The surface of KhpA that this binder covers runs across a set of strands rich in glutamate and aspartate, then onto a neighbouring helical patch bearing methionine and isoleucine. KhpA is a bacterial RNA-binding protein, and the binder is an antibody Fv. Every structure and every shift in binding described here comes from computation, with nothing measured.

Target sequence: MKEFLEYVARSLVDKPEAVHIDVEDDEGEVTLTLMVDEADMGRVIGRDGRIANAIRSLLRVMAARSGQHVELEIEPND

Starting binder: VH: EVQLVESGGGLVQPGGSLRLSCAASGFTISYYKLHWVRQAPGKGLEWVAAIMVLAGTTYYADSVKGRFTISADTSKNTAYLQMNSLRAEDTAVYYCSRHLTHKNRFVWGQGTLVTVSS VL: DIQMTQSPSSLSASVGDRVTITCRASQDIYRKVAWYQQKPGKAPKLLIYSAKKLLSGVPSRFSGSRSGTDFTLTISSLQPEDFATYYCQQYYSGVWTFGQGTKVEIK

Folding the sequences together gives this model.
Amino acid sequence: MKEFLEYVARSLVDKPEAVHIDVEDDEGEVTLTLMVDEADMGRVIGRDGRIANAIRSLLRVMAARSGQHVELEIEPND
Amino acid sequence: EVQLVESGGGLVQPGGSLRLSCAASGFTISYYKLHWVRQAPGKGLEWVAAIMVLAGTTYYADSVKGRFTISADTSKNTAYLQMNSLRAEDTAVYYCSRHLTHKNRFVWGQGTLVTVSS
Amino acid sequence: DIQMTQSPSSLSASVGDRVTITCRASQDIYRKVAWYQQKPGKAPKLLIYSAKKLLSGVPSRFSGSRSGTDFTLTISSLQPEDFATYYCQQYYSGVWTFGQGTKVEIK
């Protein structure tokens, strides 16, 4: 899940070197926090949140195959 | 440097309207979720409304649905709470807040007092 | 609509006592709970997020725990400056709710 999210995020942003992903795993309850440069927030969220929601949907399918629950948070690095 | 400043509170009669402002400085509101939280005198905290500014998604407490509207003007870096059909139970200090769930970065304004009284 | 049922509504304790405050969520909210401290005339101050994560600068006598939908704030050895009202908050959904609050009074 982390590697997939990192690949997608780095492909969407102008500053891929600023992409950072924090992983919290509490007995299969996973929170992924995607941090990007503030100027790139719009590129990962998309209009009306469409891009973020698409990424969440894909992560939920991946997590379900592993018997896990995943939540995605998207925040600026600052 | 990162600040939220609420304004627009005051005395208003029942059935009246009031617009609160939450002016942000030190960050761009477009990329954040902003909330209004109120506290009646001597009472607990009550969440009122939120906006995901870039996505345009809004959320409201049941107690204010149909009467209050949260909005944002990104050109002014300001969020608003339009309050219509005000009731005595809407009397409270209204706080604006920015909340980041991962980072230890919480911003609360000082609050603005709204008094609904005849 | 997610309800947060907080108890007790108030308590009195002596300096050095262990204090426990509980919140129960009306549905599964995973670990998406925050705990706040509020002193009279001040805005609320965040103590704990993600059910168990203590903010930097918050004294280590504060801790959070989770068992299913039951969440607990513990003060291991109550201090005079801990006189305040405490709130839990769920942030799992886009509609946020607070517990009713617990007023902690020092004997």
């Amino acid at each position: 899940m982390k590697e997939f999210l990192e690949y997608v995020a780095r492909s969407l942003v102008d500053k891929p070197e600023a992409v950072h992903i924090d992983v919290e795993d509490d007995e299969g309850e996973v929170t992924l926090t995607l941090m990007v440069d503030e100027a790139d927030m719009g590129r990962v969220i998309g209009r009306d949140g469409r891009i973020a929601n698409a990424i969440r949907s894909l992560l939920r399918v991946m997590a379900a195959r592993s018997g896990q629950h995943v939540e995605l948070e998207i925040e600026p690095n600052d | 440097e990162v600040q939220l400043v609420e304004s627009g509170g005051g005395l208003v009669q029942p059935g009246g309207s009031l617009r609160l402002s939450c002016a942000a400085s030190g960050f761009t509101i477009s990329y954040y979720k902003l909330h209004w939280v109120r506290q009646a005198p001597g009472k607990g905290l009550e969440w009122v409304a939120a906006i995901m500014v870039l996505a345009g998604t809004t959320y409201y407490a049941d107690s204010v649905k149909g009467r209050f509207t949260i909005s944002a003007d990104t050109s002014k870096n300001t969020a608003y709470l339009q309050m219509n059909s005000l009731r005595a139970e809407d009397t409270a200090v209204y706080y604006c807040s920015r909340h980041l769930t991962h980072k230890n970065r919480f911003v609360w304004g000082q609050g603005t007092l709204v008094t609904v009284s005849s | 609509d997610i309800q947060m049922t907080q108890s007790p509504s108030s308590l009195s304790a002596s300096v050095g006592d262990r204090v426990t405050i509980t919140c129960r969520a009306s549905q599964d909210i995973y670990r998406k709970v925050a705990w706040y401290q509020q002193k009279p005339g001040k805005a609320p101050k965040l103590l704990i997020y993600s059910a168990k994560k203590l903010l930097s600068g918050v004294p280590s006598r504060f801790s959070g725990s989770r068992s299913g939908t039951d969440f607990t704030l513990t003060i291991s050895s109550l201090q005079p400056e801990d006189f305040a009202t405490y709130y839990c908050q769920q942030y799992y959904s886009g509609v946020w709710t607070f517990g009713q609050g617990t007023k902690v009074e020092i004997k």

Numbering runs sequentially along each chain, without an antibody numbering scheme. Binder residues are marked heavy or light; all others belong to the target. The starting design is the first lead.

## Candidate 1

What happens with heavy L100N and H102S in CDR-H3, plus light R31N in CDR-L1?

Prediction: The modelled interaction gets weaker, and no reliable pose emerges. In the lead, heavy L100 rests on E75, and heavy H102 lies against D22, T33 and M35 while hydrogen-bonding to E75 through backbone. Light R31 forms a salt bridge with E24. Shorter side chains may fall short of these partners, but no single change can be blamed.

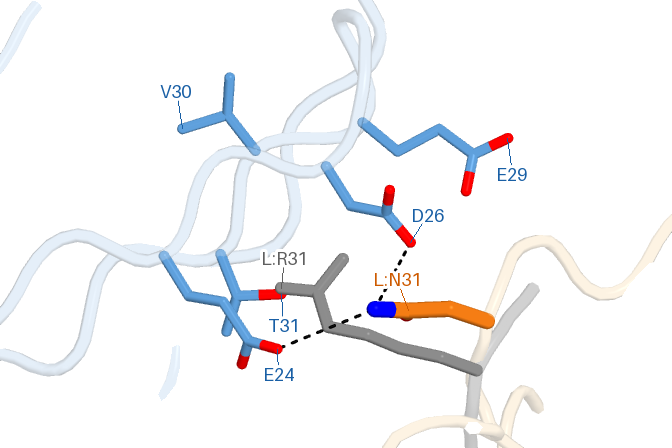
Light R31N near E24, E29 and T31, with the old side chain gray, the new one orange and target residues blue. Each close-up shows one of several predicted models, with close polar atoms joined by dashes; some don't hold up in repeat predictions, and the text doesn't count them.

## Candidate 2

Does heavy N104T, in CDR-H3, make a difference?

Prediction: It is predicted to be neutral. Neither side chain keeps a steady hold on the target. Elsewhere, new hydrogen bonds to E38 and D22 may offset contacts lost at E75.

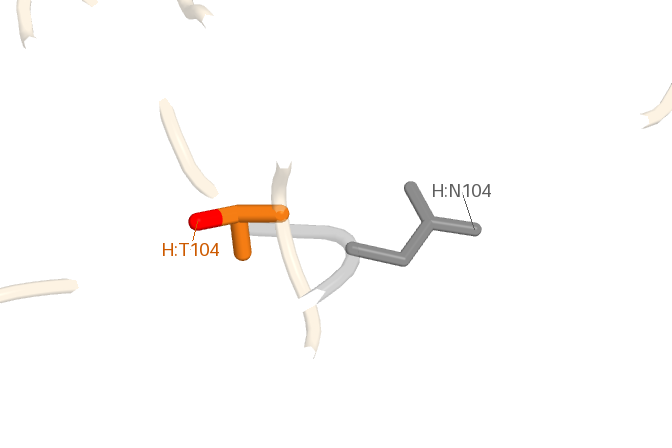
Heavy N104T, with no target residue close enough to draw.

## Candidate 3

How about heavy Y31I and Y32R in CDR-H1, with light Y92L in CDR-L3?

Prediction: This is a poorer predicted binder, and its placement is uncertain. Heavy Y31 had covered E38 and M41, heavy Y32 had covered P76, and light Y92 had covered E71. Losing these broad aromatic faces is a plausible cost.

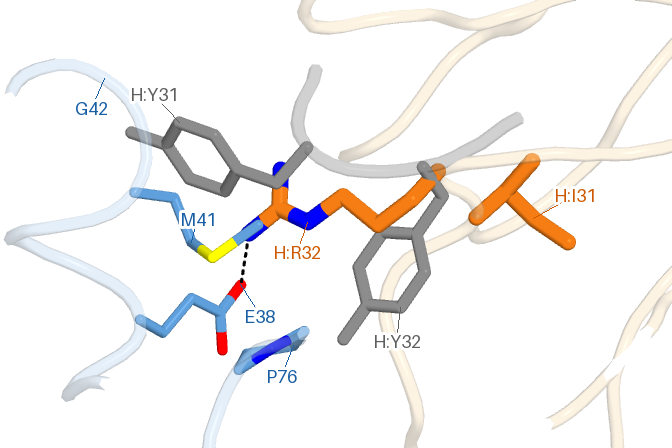
Heavy Y31I and Y32R beside E38, M41 and P76.

## Candidate 4

What follows from heavy Y31Q, heavy R105E and light Y30W?

Prediction: Binding is less likely, by the model, which settles on no clear pose. The replaced tyrosines sit against E38 and M41 (heavy) and E29 and H69 (light). Heavy R105 only grazes D78, but glutamate there could be repelled by that acid.

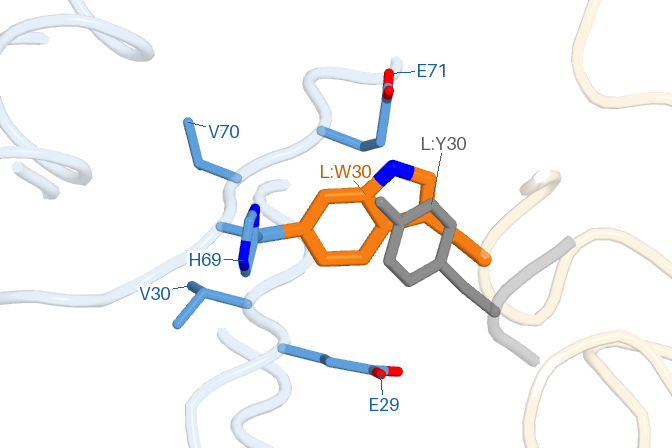
Light Y30W near E29, H69 and E71.

## Candidate 5

Suppose heavy A55R in CDR-H2 joins heavy L100N and K103Y?

Prediction: The set is predicted to impair binding, leaving no dependable pose. Heavy A55 skims D48 and G49, where arginine may lack room. The other changes replace side chains resting on E75 and D78, and remove a positive charge near those acids.

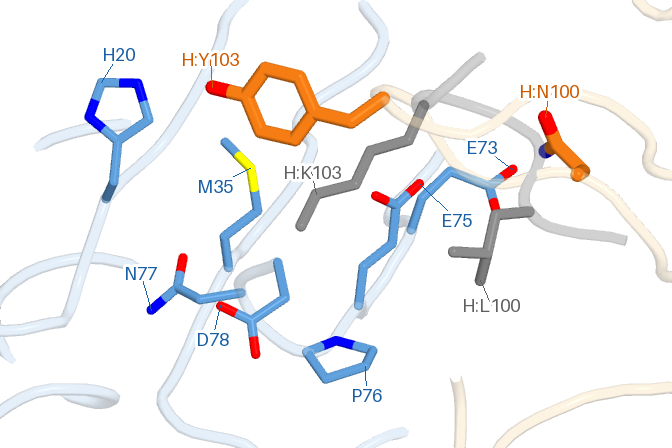
Heavy K103Y and L100N near E75, P76 and D78.

## Candidate 6

What do light K53L, in CDR-L2, and light Y92T do?

Prediction: The modelled interaction holds about level. Leucine gives up the salt bridge to E24, threonine scarcely reaches E71, and light K32 loses its bridge to E73. These contacts seem individually dispensable.

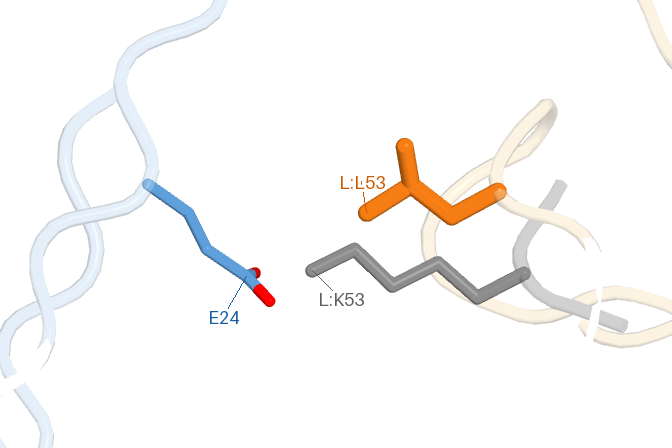
Light K53L beside E24.

## Candidate 7

Where do heavy Y31E and light R31Y take the design?

Prediction: They are predicted to be deleterious, and the pose cannot be trusted. Glutamate replaces a ring lying on E38, while tyrosine removes the charge paired with E24. Both make the binder more negative against an acidic surface, a possible explanation.

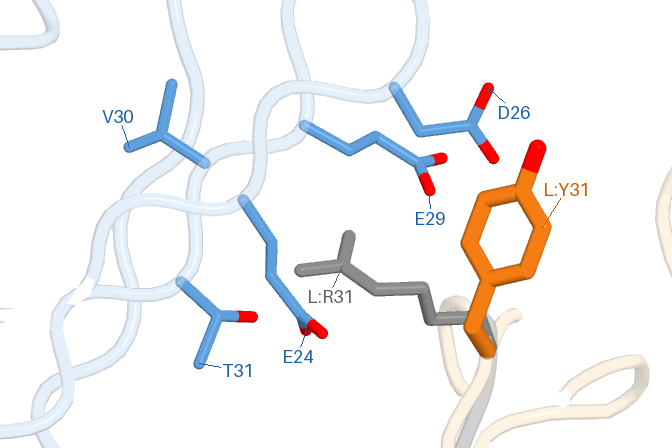
Light R31Y laid onto the earlier design's pose, near E24, D26, E29 and T31.

## Candidate 8

What does heavy M52F do on its own in CDR-H2?

Prediction: It is predicted to improve binding. Methionine makes no lasting contact, whereas phenylalanine settles against I45, and heavy H102 gains a hydrogen bond to E75. A rigid, nonpolar ring probably suits this hydrophobic helical patch. This candidate becomes the current lead.

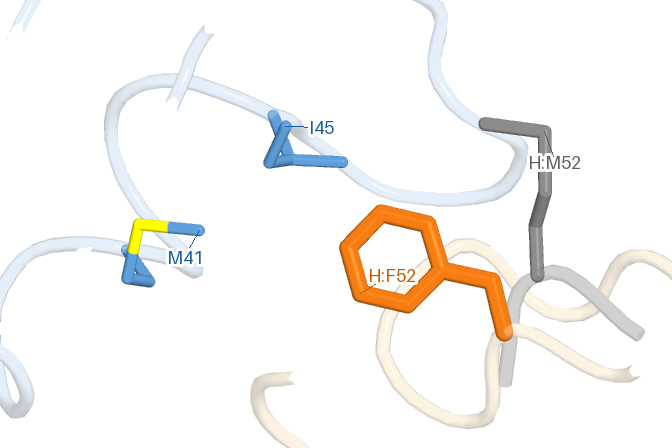
Heavy M52F beside M41 and I45.

## Candidate 9

How do heavy Y31R, T101Y and K103L fare together?

Prediction: The modelled interaction weakens. Arginine forms a salt bridge with E38 but gives up the tyrosine's contact with M41. Heavy Y101 only brushes E75, as threonine did, heavy L103 leans on D78, and heavy H102 loses its hydrogen bond to E75. A new charge pair evidently does not guarantee a gain.

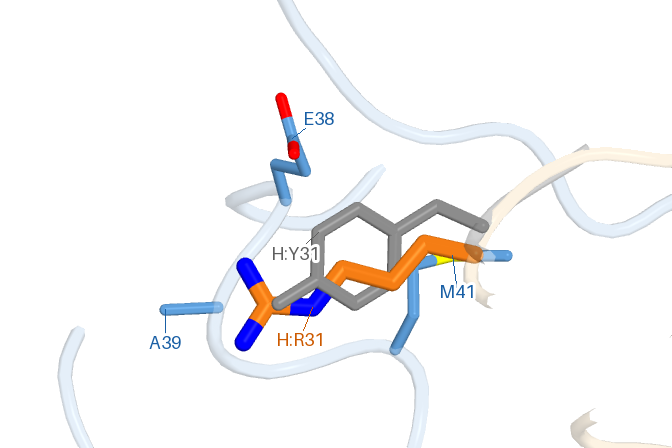
Heavy Y31R near E38, A39 and M41.

## Candidate 10

What comes of pairing heavy Y32R with light K52L?

Prediction: The result is a far poorer predicted binder, with no convincing pose. The changes remove both the ring on P76 and the CDR-L2 salt bridge to D26, so either could be responsible.

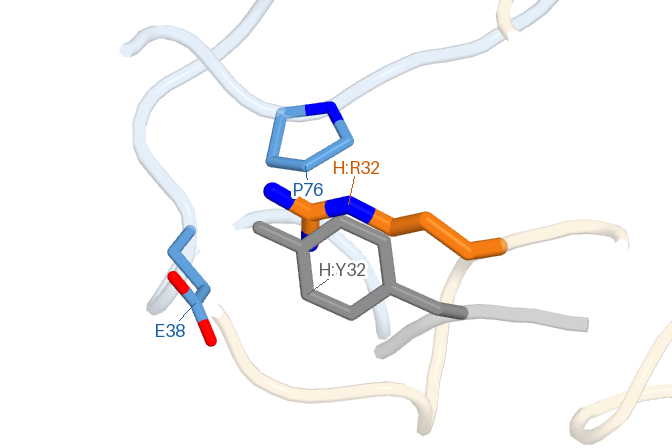
Heavy Y32R near E38 and P76.

## Candidate 11

And heavy Y32R alone?

Prediction: It is predicted to be strongly deleterious, again without a reliable pose. This change thus suffices for a large loss. Aromatic rings stack well on proline, and flexible arginine probably cannot replace that fit on P76, even with acids nearby.

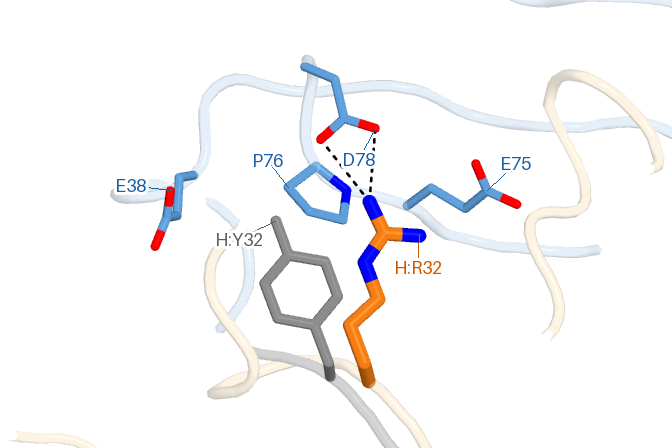
Heavy Y32R among E38, E75, P76 and D78.

## Candidate 12

What about smaller side chains, heavy Y31V and L54S?

Prediction: Predicted binding is essentially unchanged. Valine keeps E38 and M41 and adds P76. Serine only skims M41, G42 and I45, which leucine had pressed against. Either both positions tolerate shrinking, or gains and losses cancel.

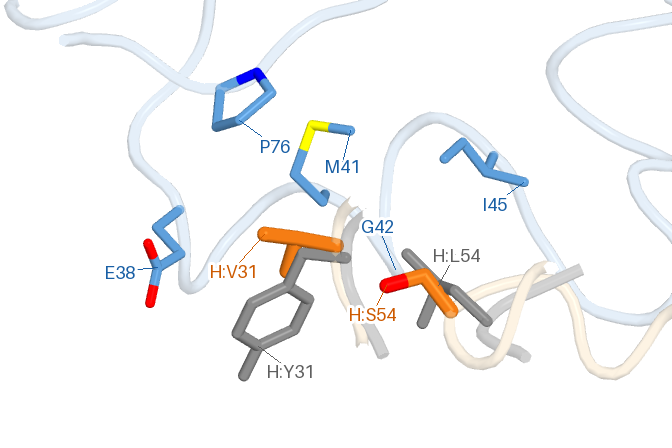
Heavy Y31V and L54S near E38, M41, I45 and P76.

## Candidate 13

What is the effect of heavy T28R, G56F and L100R, spread across the heavy CDRs?

Prediction: The modelled interaction gets stronger. Where leucine simply lay on E75, heavy R100 forms salt bridges with E75 and D78 and hydrogen-bonds to the backbone of P76. Heavy R28 and F56 only graze E38 and D48, and light-chain bridges to E73 and D26 disappear. Heavy R100 looks the likeliest contributor, though it is not tested alone. All three changes enter the current lead.

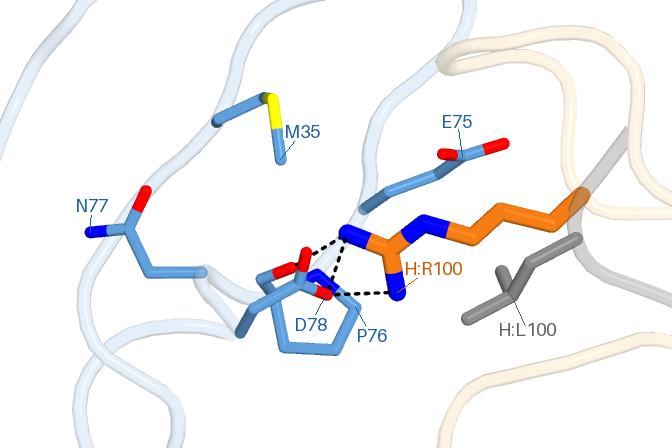
Heavy L100R near E75, P76 and D78.

## Candidate 14

How does heavy F52Y combine with light R31N?

Prediction: The pair is predicted to be neutral. Tyrosine touches I45 more lightly than phenylalanine does. Asparagine trades the arginine's network with E24, D26, E29 and T31 for a hydrogen bond to D26. The contacts do not explain why this costs so little, and the lead stays.

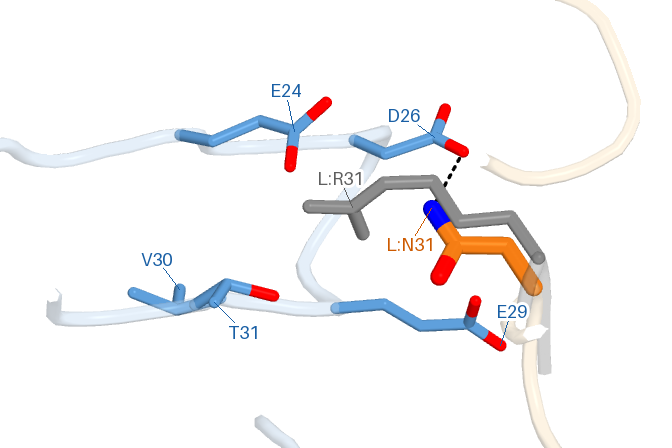
Light R31N near E24, D26, E29 and T31.

## Candidate 15

What if light R31N accompanies heavy Y31H?

Prediction: This candidate is more likely to bind, by the model. Histidine keeps the tyrosine's contacts with E38, M41 and P76 and adds a hydrogen bond to the backbone of E38. Heavy R28 now forms a salt bridge with E38, perhaps given room by the smaller ring. Light N31 again bonds to D26. Neither change is isolated, and both pass into the current lead.

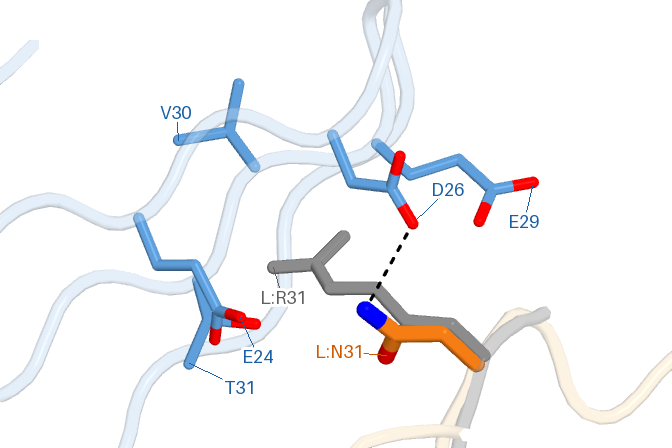
Light R31N alongside E24, D26, E29 and T31.

## Candidate 16

What does heavy L54F bring to CDR-H2?

Prediction: It is predicted to impair binding severely. Phenylalanine touches M41 and I45 just as leucine does, but heavy R28 loses its packing on E38, heavy H31 its backbone hydrogen bond there, and heavy H102 its contact with T33. Since serine was tolerated in candidate 12, excess bulk may be shifting the neighbouring loops.

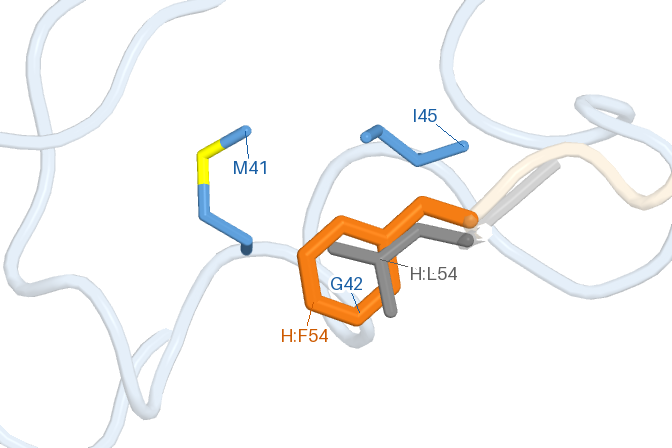
Heavy L54F beside M41, G42 and I45.

## The resulting design

Candidate 15 is the best overall, carrying heavy T28R, Y31H, M52F, G56F and L100R with light R31N. It is a far better predicted binder than the start, although its modelled interface is only moderately certain.

Final binder: VH: EVQLVESGGGLVQPGGSLRLSCAASGFRISHYKLHWVRQAPGKGLEWVAAIFVLAFTTYYADSVKGRFTISADTSKNTAYLQMNSLRAEDTAVYYCSRHRTHKNRFVWGQGTLVTVSS VL: DIQMTQSPSSLSASVGDRVTITCRASQDIYNKVAWYQQKPGKAPKLLIYSAKKLLSGVPSRFSGSRSGTDFTLTISSLQPEDFATYYCQQYYSGVWTFGQGTKVEIK

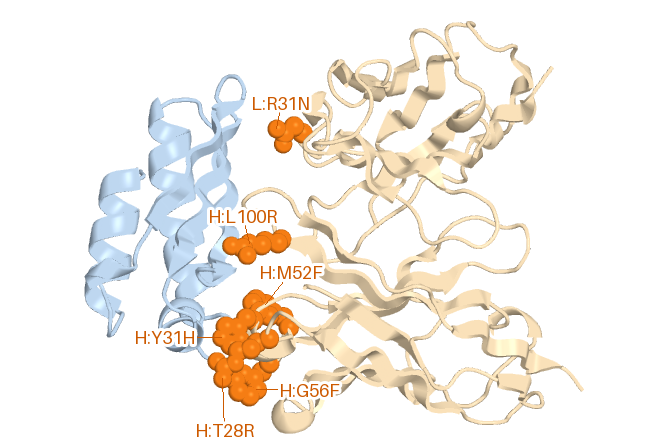
The whole final complex, with the target pale blue, the binder pale orange and side chains that differ from the start as orange spheres.

## What KhpA asks of a binder

The predictions favor nonpolar contact at the helical patch and proline: phenylalanine at heavy 52 against I45, leucine at heavy 54 on M41 and I45, and tyrosine at heavy 32 on P76.

Around the acids, they favor well-placed positive charges and hydrogen bonds, though the evidence comes from combined changes. Heavy R100 meets E75 and D78, heavy R28 and H31 share E38, and heavy T101 and H102 hold E75. The light chain lines the acidic strands, with light N31 at D26, light K53 at E24 and light R66 at E29, and seems more forgiving of lost salt bridges.

The clearest things to avoid are arginine at heavy 32 and phenylalanine at heavy 54. More tentatively, the predictions disfavor adding acidic side chains or shortening heavy 100 and 102 together.